Designing a minibinder for a BadM/Rrf2-family transcriptional regulator

W63 is the only aromatic residue in the target patch considered here. It sits on a strand near S55, with K57, G58 and G62 in the neighbouring loop. Beside it lies a helical surface of two characters: V38 and V39 are greasy, while R41, R42 and R48 are positively charged. N36 and P37 mark the edge of that helix, and D27 adds a lone negative charge.

The target is a BadM/Rrf2-family transcriptional regulator from Pseudomonadota, or one domain of it. The binder is a 71-residue minibinder that meets the site with helix 2, helix 3, the loop after it, and the start of helix 4. All structures here are models, and every effect on binding is read from a structure prediction model's scoring of the interface; nothing was measured.

Target sequence: MRVDSRLSRTLHVLLHMARHDGPMTSDTIAAMLCTNPVVVRRMLSGLREQGYVESAKGHGGGWQLTRDLDTLTLLDIYRAVGEPALFSDLLTGDHPHCLVEQAVNAKLGTTMQEAQAALLERFRDISLGSLSQEIESREAPRRRTNAVGPRARKRANHPVEKP
Starting binder, the first working design: GERERRAAIAAIEDALAAKKEGEDAFFAAMVRMYDVMEENGYGDEASDYLDEHMDEPDDEPLARELLEYVQ

Predicted structure:
Amino acid sequence: MRVDSRLSRTLHVLLHMARHDGPMTSDTIAAMLCTNPVVVRRMLSGLREQGYVESAKGHGGGWQLTRDLDTLTLLDIYRAVGEPALFSDLLTGDHPHCLVEQAVNAKLGTTMQEAQAALLERFRDISLGSLSQEIESREAPRRRTNAVGPRARKRANHPVEKP
Amino acid sequence: GERERRAAIAAIEDALAAKKEGEDAFFAAMVRMYDVMEENGYGDEASDYLDEHMDEPDDEPLARELLEYVQ
């Protein structure tokens, strides 16, 4: 049984985009997610349709945010990725004429709908900007101690040693 | 080589054929096509064509151009 990770993976990508200098290619995003660039295109297409990201082809192109993170909520992203199921399916169809199964399914169905509605109301109140600030808060205690120094940056070479 | 080329062509043709079976089938075939092309030495070409078609809502033109390139 697998929980749909579409929302979480998309949020992960968007937060990285916000921190990335310039557009991110489908190849870069696919490597980050350990997946295929075709999957990345499908994942981001809903966001492009909503105007949350844009794409540009060619060298120097890729995907980038078109909105301030403070203007996007978890609910916005949830809808843009196709409203994936939030709960495992608890309902059964083994004995569709069984009155016990029908009653159990009706009660579980109602309870799940109410829980989902409450969860989506919470999603409406959580901005991507607040998630970004949470990440920054967790990074502050880990001040970089590497040799990146004022002028060591921007050689394309990765300063590889220490986190 | 010729074996790798035939494998790439077959995967592209399978994706184009899957378009007739619906969007989910087409998507799954496109994912497989990319994987087969990468395994057979056509990964850079597949990536370059993805970049050239990045703005497009449909992946069918990408698959057709890849087929023409590999043939």

What happens when H53->Y, at the end of the binder's helix 3, is combined with M54->Q and E56->Y in the loop that follows?

Prediction: the variant is far less likely to bind, by the model, so the working design stays. H53 and E56 each give R41 a backbone hydrogen bond, and M54 packs on S55, K57, G62 and W63 while its backbone bonds R48 and S55. The model finds no placement it trusts for the new trio, so the blame cannot be divided.

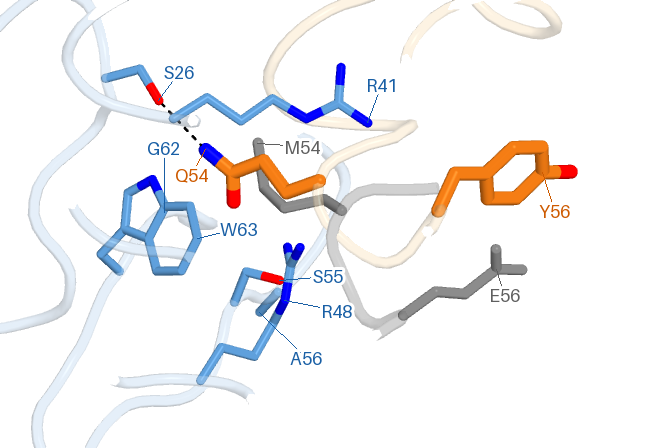
The replacements M54->Q and E56->Y near target residues R41, R48, S55 and W63, with old side chains gray, new ones orange and target residues blue. These views use one predicted model apiece and draw its polar contacts as dashes; the description keeps to bonds found in a majority of the models.

What does M30->R do on its own, in the middle of helix 2?

Prediction: it is strongly damaging, and the working design is kept. M30 only grazes the target's V38. Arginine brings a positive charge to a greasy spot not far from the target's own arginines, a likely reason for the loss, though the modelled pose is too uncertain to show it.

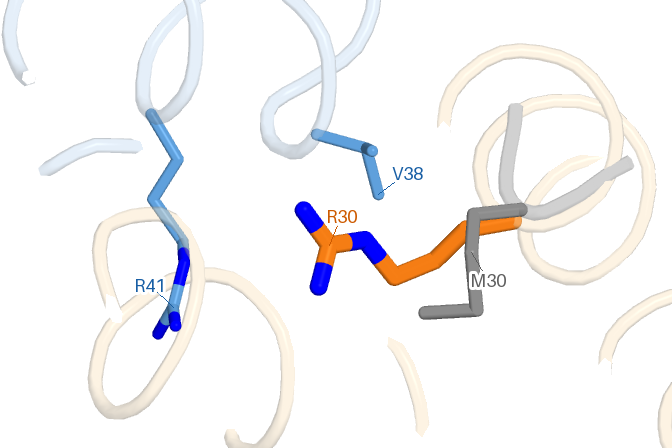
The replacement M30->R, laid onto the earlier design's pose, with target residues V38 and R41.

Can the loop take M54->W and E56->I together with D59->W, at the start of helix 4?

Prediction: this variant is greatly inferior by the score, and nothing is carried forward. D59 forms a salt bridge with R41, which tryptophan cannot replace because it has no charge. That may contribute, but the three changes arrive together and their pose is unreliable.

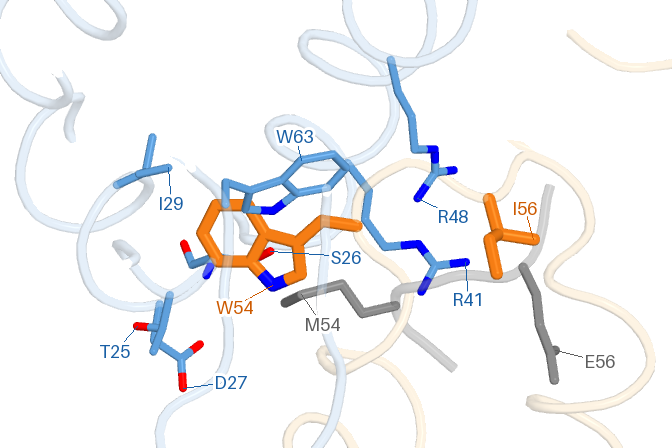
The replacements M54->W and E56->I, laid onto the earlier design's pose, near target residues S26, R41, R48 and W63.

What if D24->Q on helix 2 is joined by M54->R and E56->R in the loop?

Prediction: the modelled interaction gets much weaker, and the working design is unchanged. D24 pairs with R42 through a salt bridge, and glutamine gives up that charge. The two new arginines also face a target patch already rich in arginine, so repulsion is a reasonable inference. No dependable pose separates these effects.

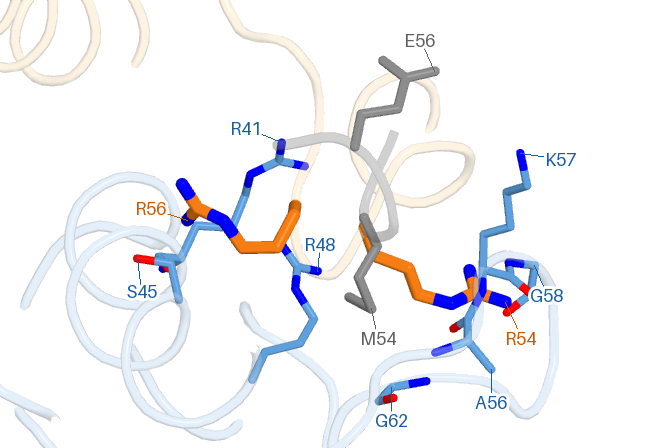
The replacements M54->R and E56->R, laid onto the earlier design's pose, near target residues R41, R48, K57 and G62.

How does the design respond to L50->Y on helix 3, with D55->Y and E56->D in the loop?

Prediction: it underperforms in silico by a wide margin, so the earlier residues remain. L50 packs on P37 and V38, and D55 hydrogen-bonds to S55 of the target. Tyrosine is much bulkier than either, which may disturb the fit, but without a trusted pose this stays a guess.

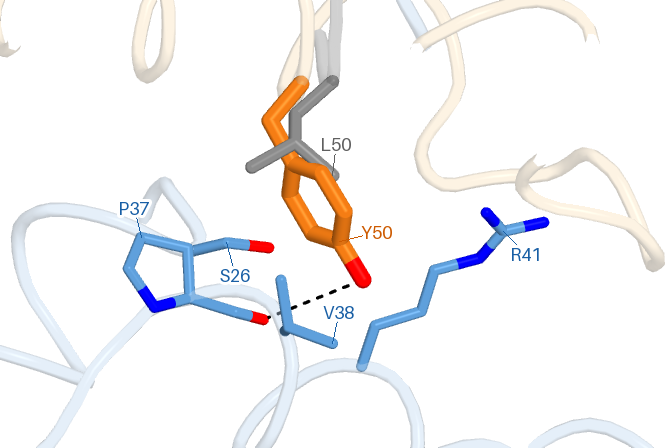
The replacement L50->Y near target residues S26, P37, V38 and R41.

Would three changes along helix 2, D24->Q, V31->L and Y34->F, be accepted?

Prediction: no; the combination is far less likely to bind, by the model, and the working design stands. It removes D24's charge opposite R42, reshapes V31, which packs on V38 and V39, and strips the hydroxyl from Y34, which packs on N36, P37 and V38. The model does not settle on a pose, so none of the three can be singled out.

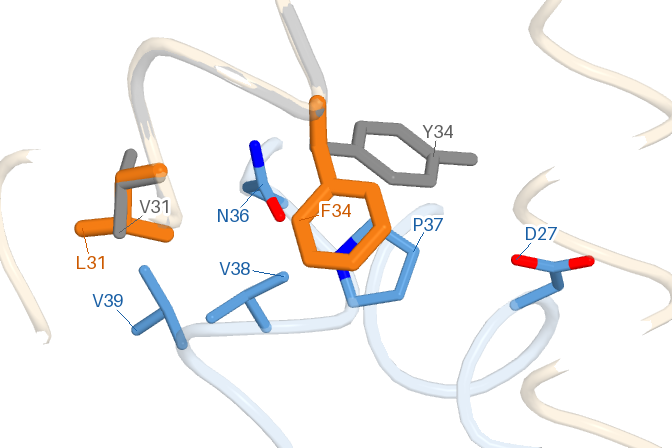
The replacements Y34->F and V31->L, laid onto the earlier design's pose, near target residues N36, P37, V38 and V39.

What about M30->R on helix 2, D51->G on helix 3 and M54->I in the loop?

Prediction: the set is heavily damaging, and none of it is kept. M30->R has already failed alone, so it could account for much of this result. D51 makes only slight contact with K57 and G58, and the separate effects of D51->G and M54->I remain unknown.

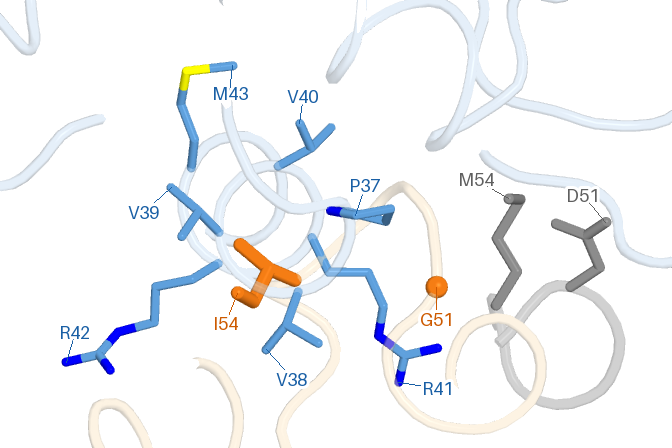
The replacements M54->I and D51->G, laid onto the earlier design's pose, with target residues including V38, V39, R41 and R42.

V31 sits on helix 2 against the valines. Does V31->I, one carbon larger, improve it?

Prediction: the variant is inferior by the score, plainly though not drastically, and V31 stays. Isoleucine keeps every listed contact: the backbone hydrogen bond to N36 and the packing on V38 and V39. The contacts therefore do not explain the drop; a slightly tight fit is one possibility.

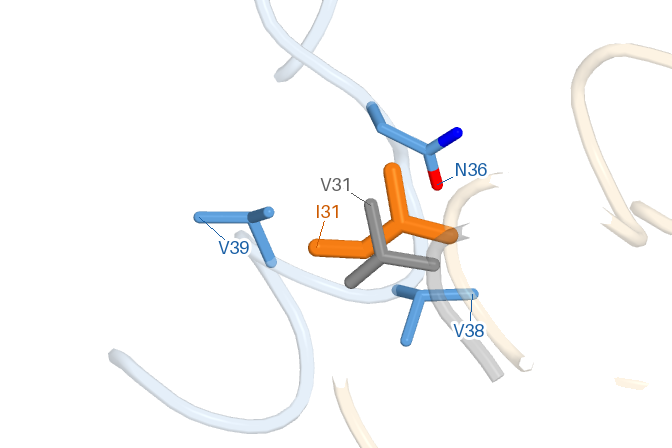
The replacement V31->I near target residues N36, V38 and V39.

What does Y34->W do, further along helix 2?

Prediction: it is advantageous, and W34 joins the working design. Tryptophan packs on the same N36, P37 and V38 as tyrosine did, and its larger aromatic surface may suit them. Elsewhere, D51 gains a backbone-to-backbone hydrogen bond with G58, while D55 trades its hydrogen bond to S55 for packing on K57.

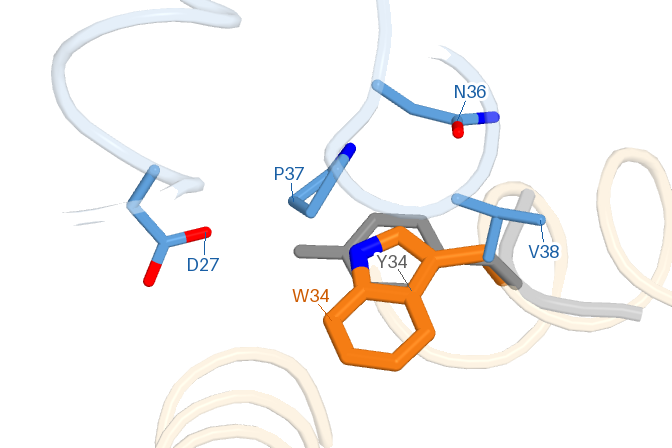
The replacement Y34->W near target residues D27, N36, P37 and V38.

Starting now from the W34 design, what follows from F27->H on helix 2 with E56->F and D58->N in the loop?

Prediction: the variant falls far behind, and the working design is retained. F27 packs on V38, V39 and R42, where the more polar histidine is probably a poorer partner. D58->N also removes a negative charge close to R41. The pose is not trustworthy enough to weigh these against E56->F.

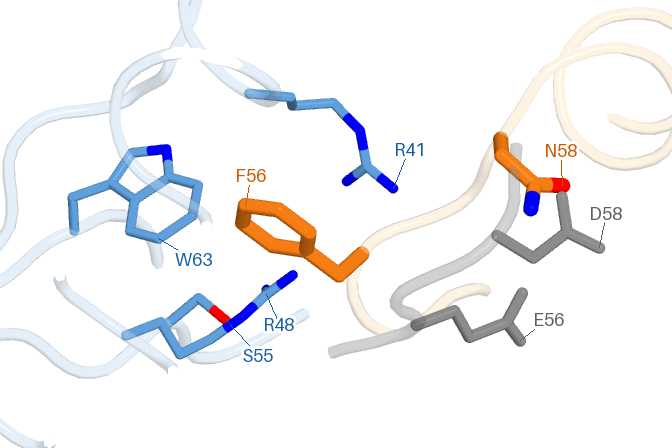
The replacements E56->F and D58->N, laid onto the earlier design's pose, near target residues R41, R48, S55 and W63.

And E23->Q and V31->A on helix 2, together with D58->R in the loop?

Prediction: binding is expected to suffer badly, so these changes are dropped. Alanine offers V38 and V39 less greasy surface than valine. The other two replacements remove negative charges near R42 and R41, and D58->R adds a positive one. All of this points the wrong way for the site, but no single cause can be isolated.

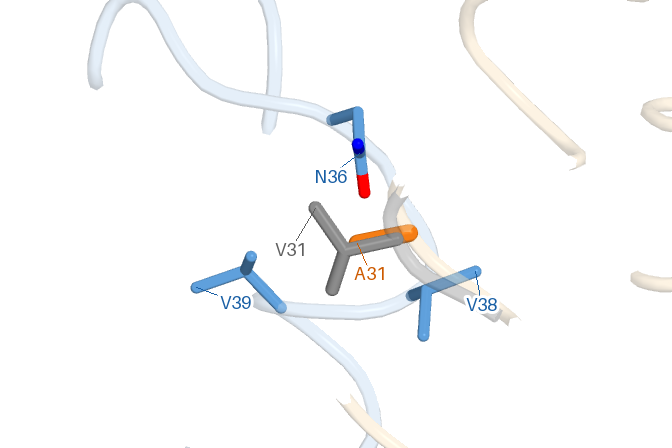
The replacement V31->A, laid onto the earlier design's pose, near target residues N36, V38 and V39.

What if D35->N on helix 2 is combined with M54->E and E56->D in the loop?

Prediction: the variant strongly outperforms in silico and becomes the working design. N35 keeps the hydrogen bond to N36. At 54, methionine's packing around W63 gives way to a salt bridge with R41, hydrogen bonds to S26 and W63, and backbone hydrogen bonds to R41 and S55. D56 bonds R41 and R48 through its backbone. A negative side chain facing R41 is the likeliest benefit, though the three changes come as a set. One blemish is that D51 now lies near the like-charged D27.

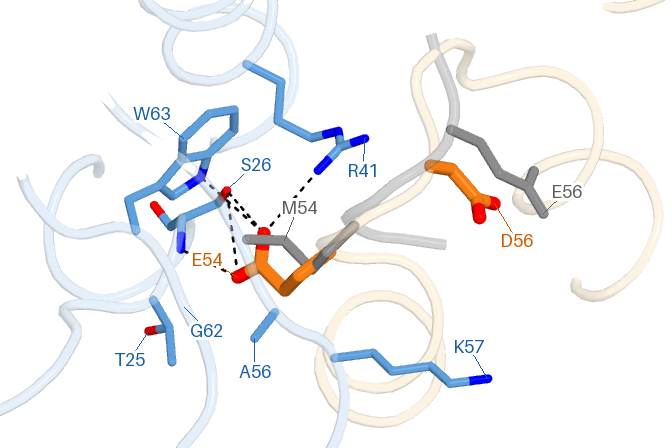
The replacements M54->E and E56->D near target residues S26, R41, K57 and W63.

From this new design, what do E54->R and D55->N in the loop do alongside D59->Q on helix 4?

Prediction: the modelled interaction becomes much weaker, and the working design holds. E54 and D59 both form salt bridges with R41. Arginine reverses the first charge and glutamine neutralises the second, so lost attraction is a sensible inference, even without a reliable pose.

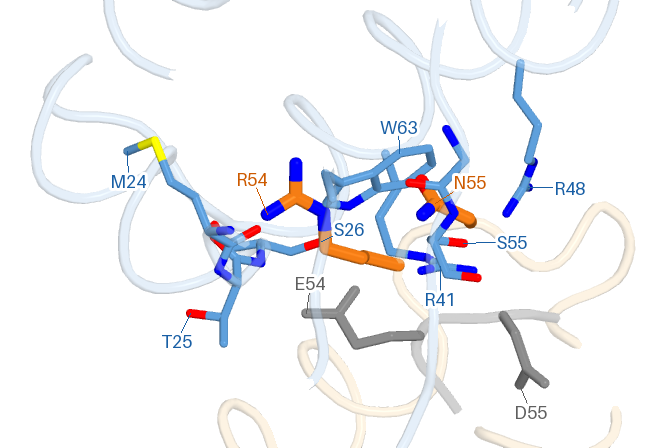
The replacements E54->R and D55->N, laid onto the earlier design's pose, near target residues S26, R41, R48 and W63.

Could L50->M on helix 3 work with E54->P and D56->E in the loop?

Prediction: the trio is severely damaging, and the previous residues are kept. M50 still packs on P37 and R41 and adds V38, so its contacts show no obvious fault. P54 keeps a backbone bond to S55 and packs on S55, A56 and K57, but loses the salt bridge with R41 and all contact with S26. E56 loses its backbone bonds to R41 and R48. The lost charge pairing at 54 probably matters, but the set does not prove it.

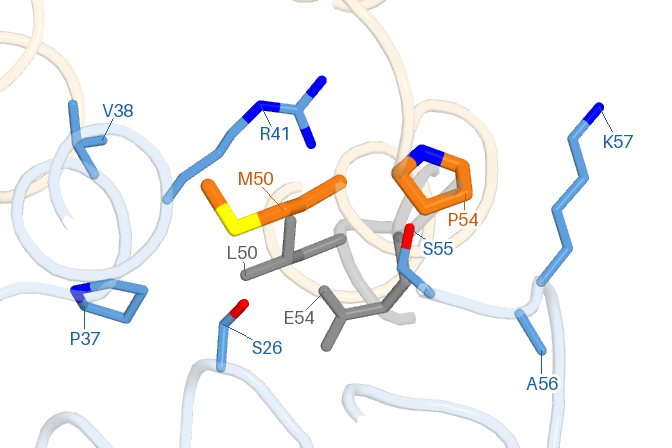
The replacements E54->P and L50->M near target residues S26, P37, R41 and K57.

E54->I tests the loop position alone. Is the acid needed?

Prediction: the model says yes, since the variant is far inferior by the score and E54 stays. Isoleucine packs on S55, K57, G62 and W63, much as methionine once did, and its backbone bonds R48. It cannot form the salt bridge with R41, and the bonds to S26 disappear. Here the loss belongs to this one replacement, and the missing charge is its likely cause.

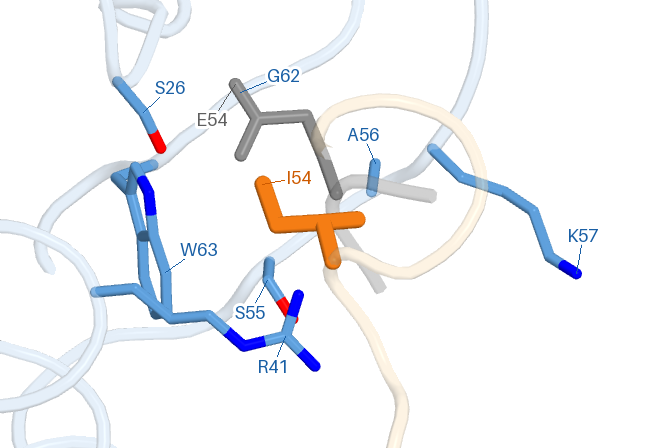
The replacement E54->I near target residues S26, R41, S55 and W63.

Next door in the loop, what does D55->Y do by itself?

Prediction: it is much less likely to bind, by the model, and D55 remains. Tyrosine still packs on K57 and gains a backbone hydrogen bond to R48, but leaves A56. Nearby, E54 loses its backbone bond to R41, D56 loses its bond to R48, and V31 no longer packs on V39. The bulkier side chain may be shifting its neighbours.

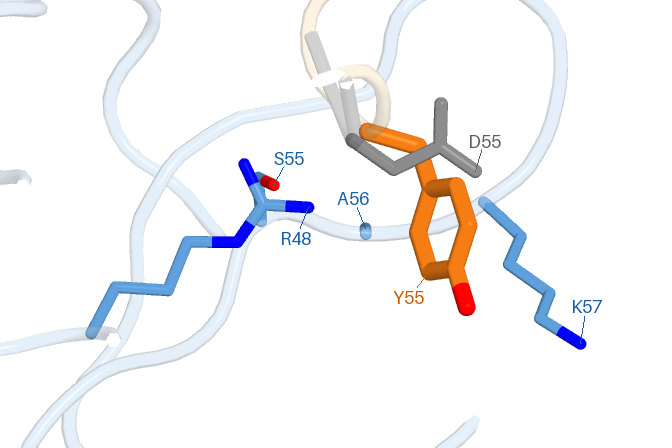
The replacement D55->Y near target residues R48, S55, A56 and K57.

What of F27->L and W34->D on helix 2, with L50->V on helix 3?

Prediction: the variant underperforms by a large margin, leaving the working design as it was. All three positions pack on the target, and all three lose side-chain bulk. W34->D also puts a charge where an aromatic ring covers N36, P37 and V38. That is a plausible main fault, but the pose is uncertain and the changes are not separated.

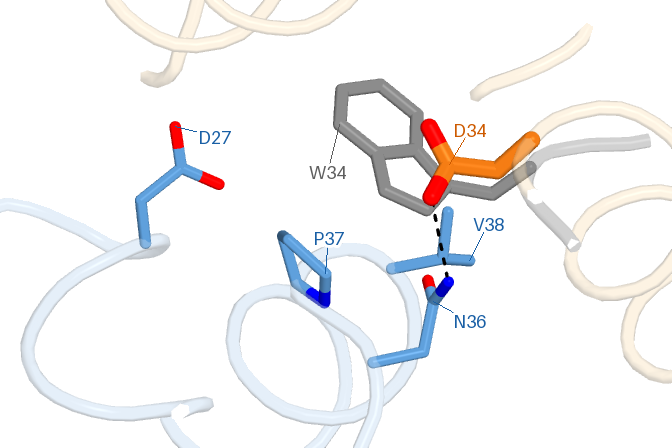
The replacement W34->D near target residues D27, N36, P37 and V38.

Finally, does D55->M, uncharged and greasy, suit the loop?

Prediction: it is strongly damaging, and D55 is kept. The aspartate packs on A56 and K57, and its negative charge beside a lysine is probably favorable; methionine has none. The model offers no confident placement to test that reading.

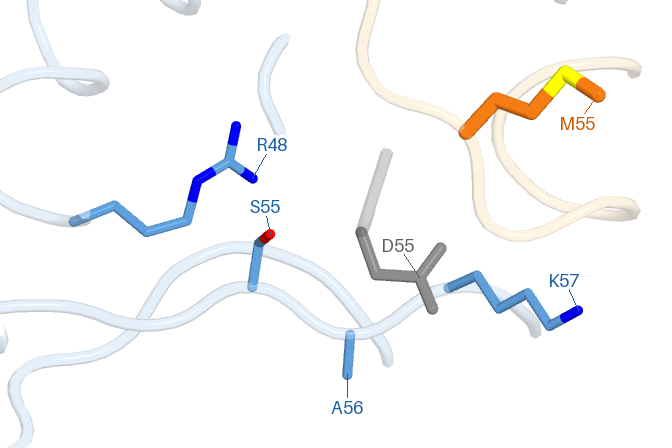
The replacement D55->M, laid onto the earlier design's pose, near target residues R48, S55, A56 and K57.

The best design overall is therefore the one carrying Y34->W, D35->N, M54->E and E56->D. It is predicted to be far better than the starting binder, with a confidently modelled interface.

Final binder: GERERRAAIAAIEDALAAKKEGEDAFFAAMVRMWNVMEENGYGDEASDYLDEHEDDPDDEPLARELLEYVQ

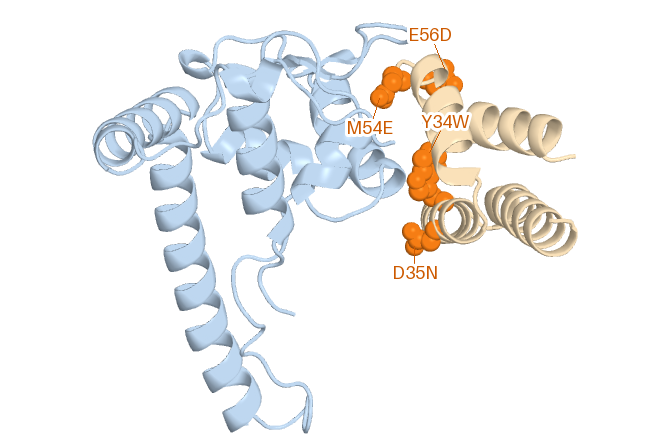
The whole final complex, with the target pale blue, the binder pale orange, and the side chains that differ from the start shown as orange spheres.

What does this target want from a binder? The predictions favor a greasy helix 2 against V38 and V39. V31 is best left as valine, since even isoleucine scores worse, and a large aromatic at 34 suits N36, P37 and V38, with tryptophan ahead of tyrosine. F27 and L50 also pack here, but their replacements were only tried in groups, so their exact needs are less certain. M30 should not become arginine.

Around the target's arginines, the predictions favor acids. E54 has the clearest support: it reaches R41 and S26, and isoleucine alone in its place is costly. D55 should also stay, as tyrosine and methionine each fail there alone. D24 and D59 form salt bridges with R42 and R41, and every set that removes either one scores far worse, though never in isolation. At 56, aspartate belongs to the best design but also to a failed set, so its own value is open; its listed bonds come from the backbone. N35 keeps its bond to N36, but its separate contribution is likewise unknown.

What the predictions advise against is added positive charge near R41, R42 and R48, loss of the acids that face them, and bulky or greasy side chains at 55.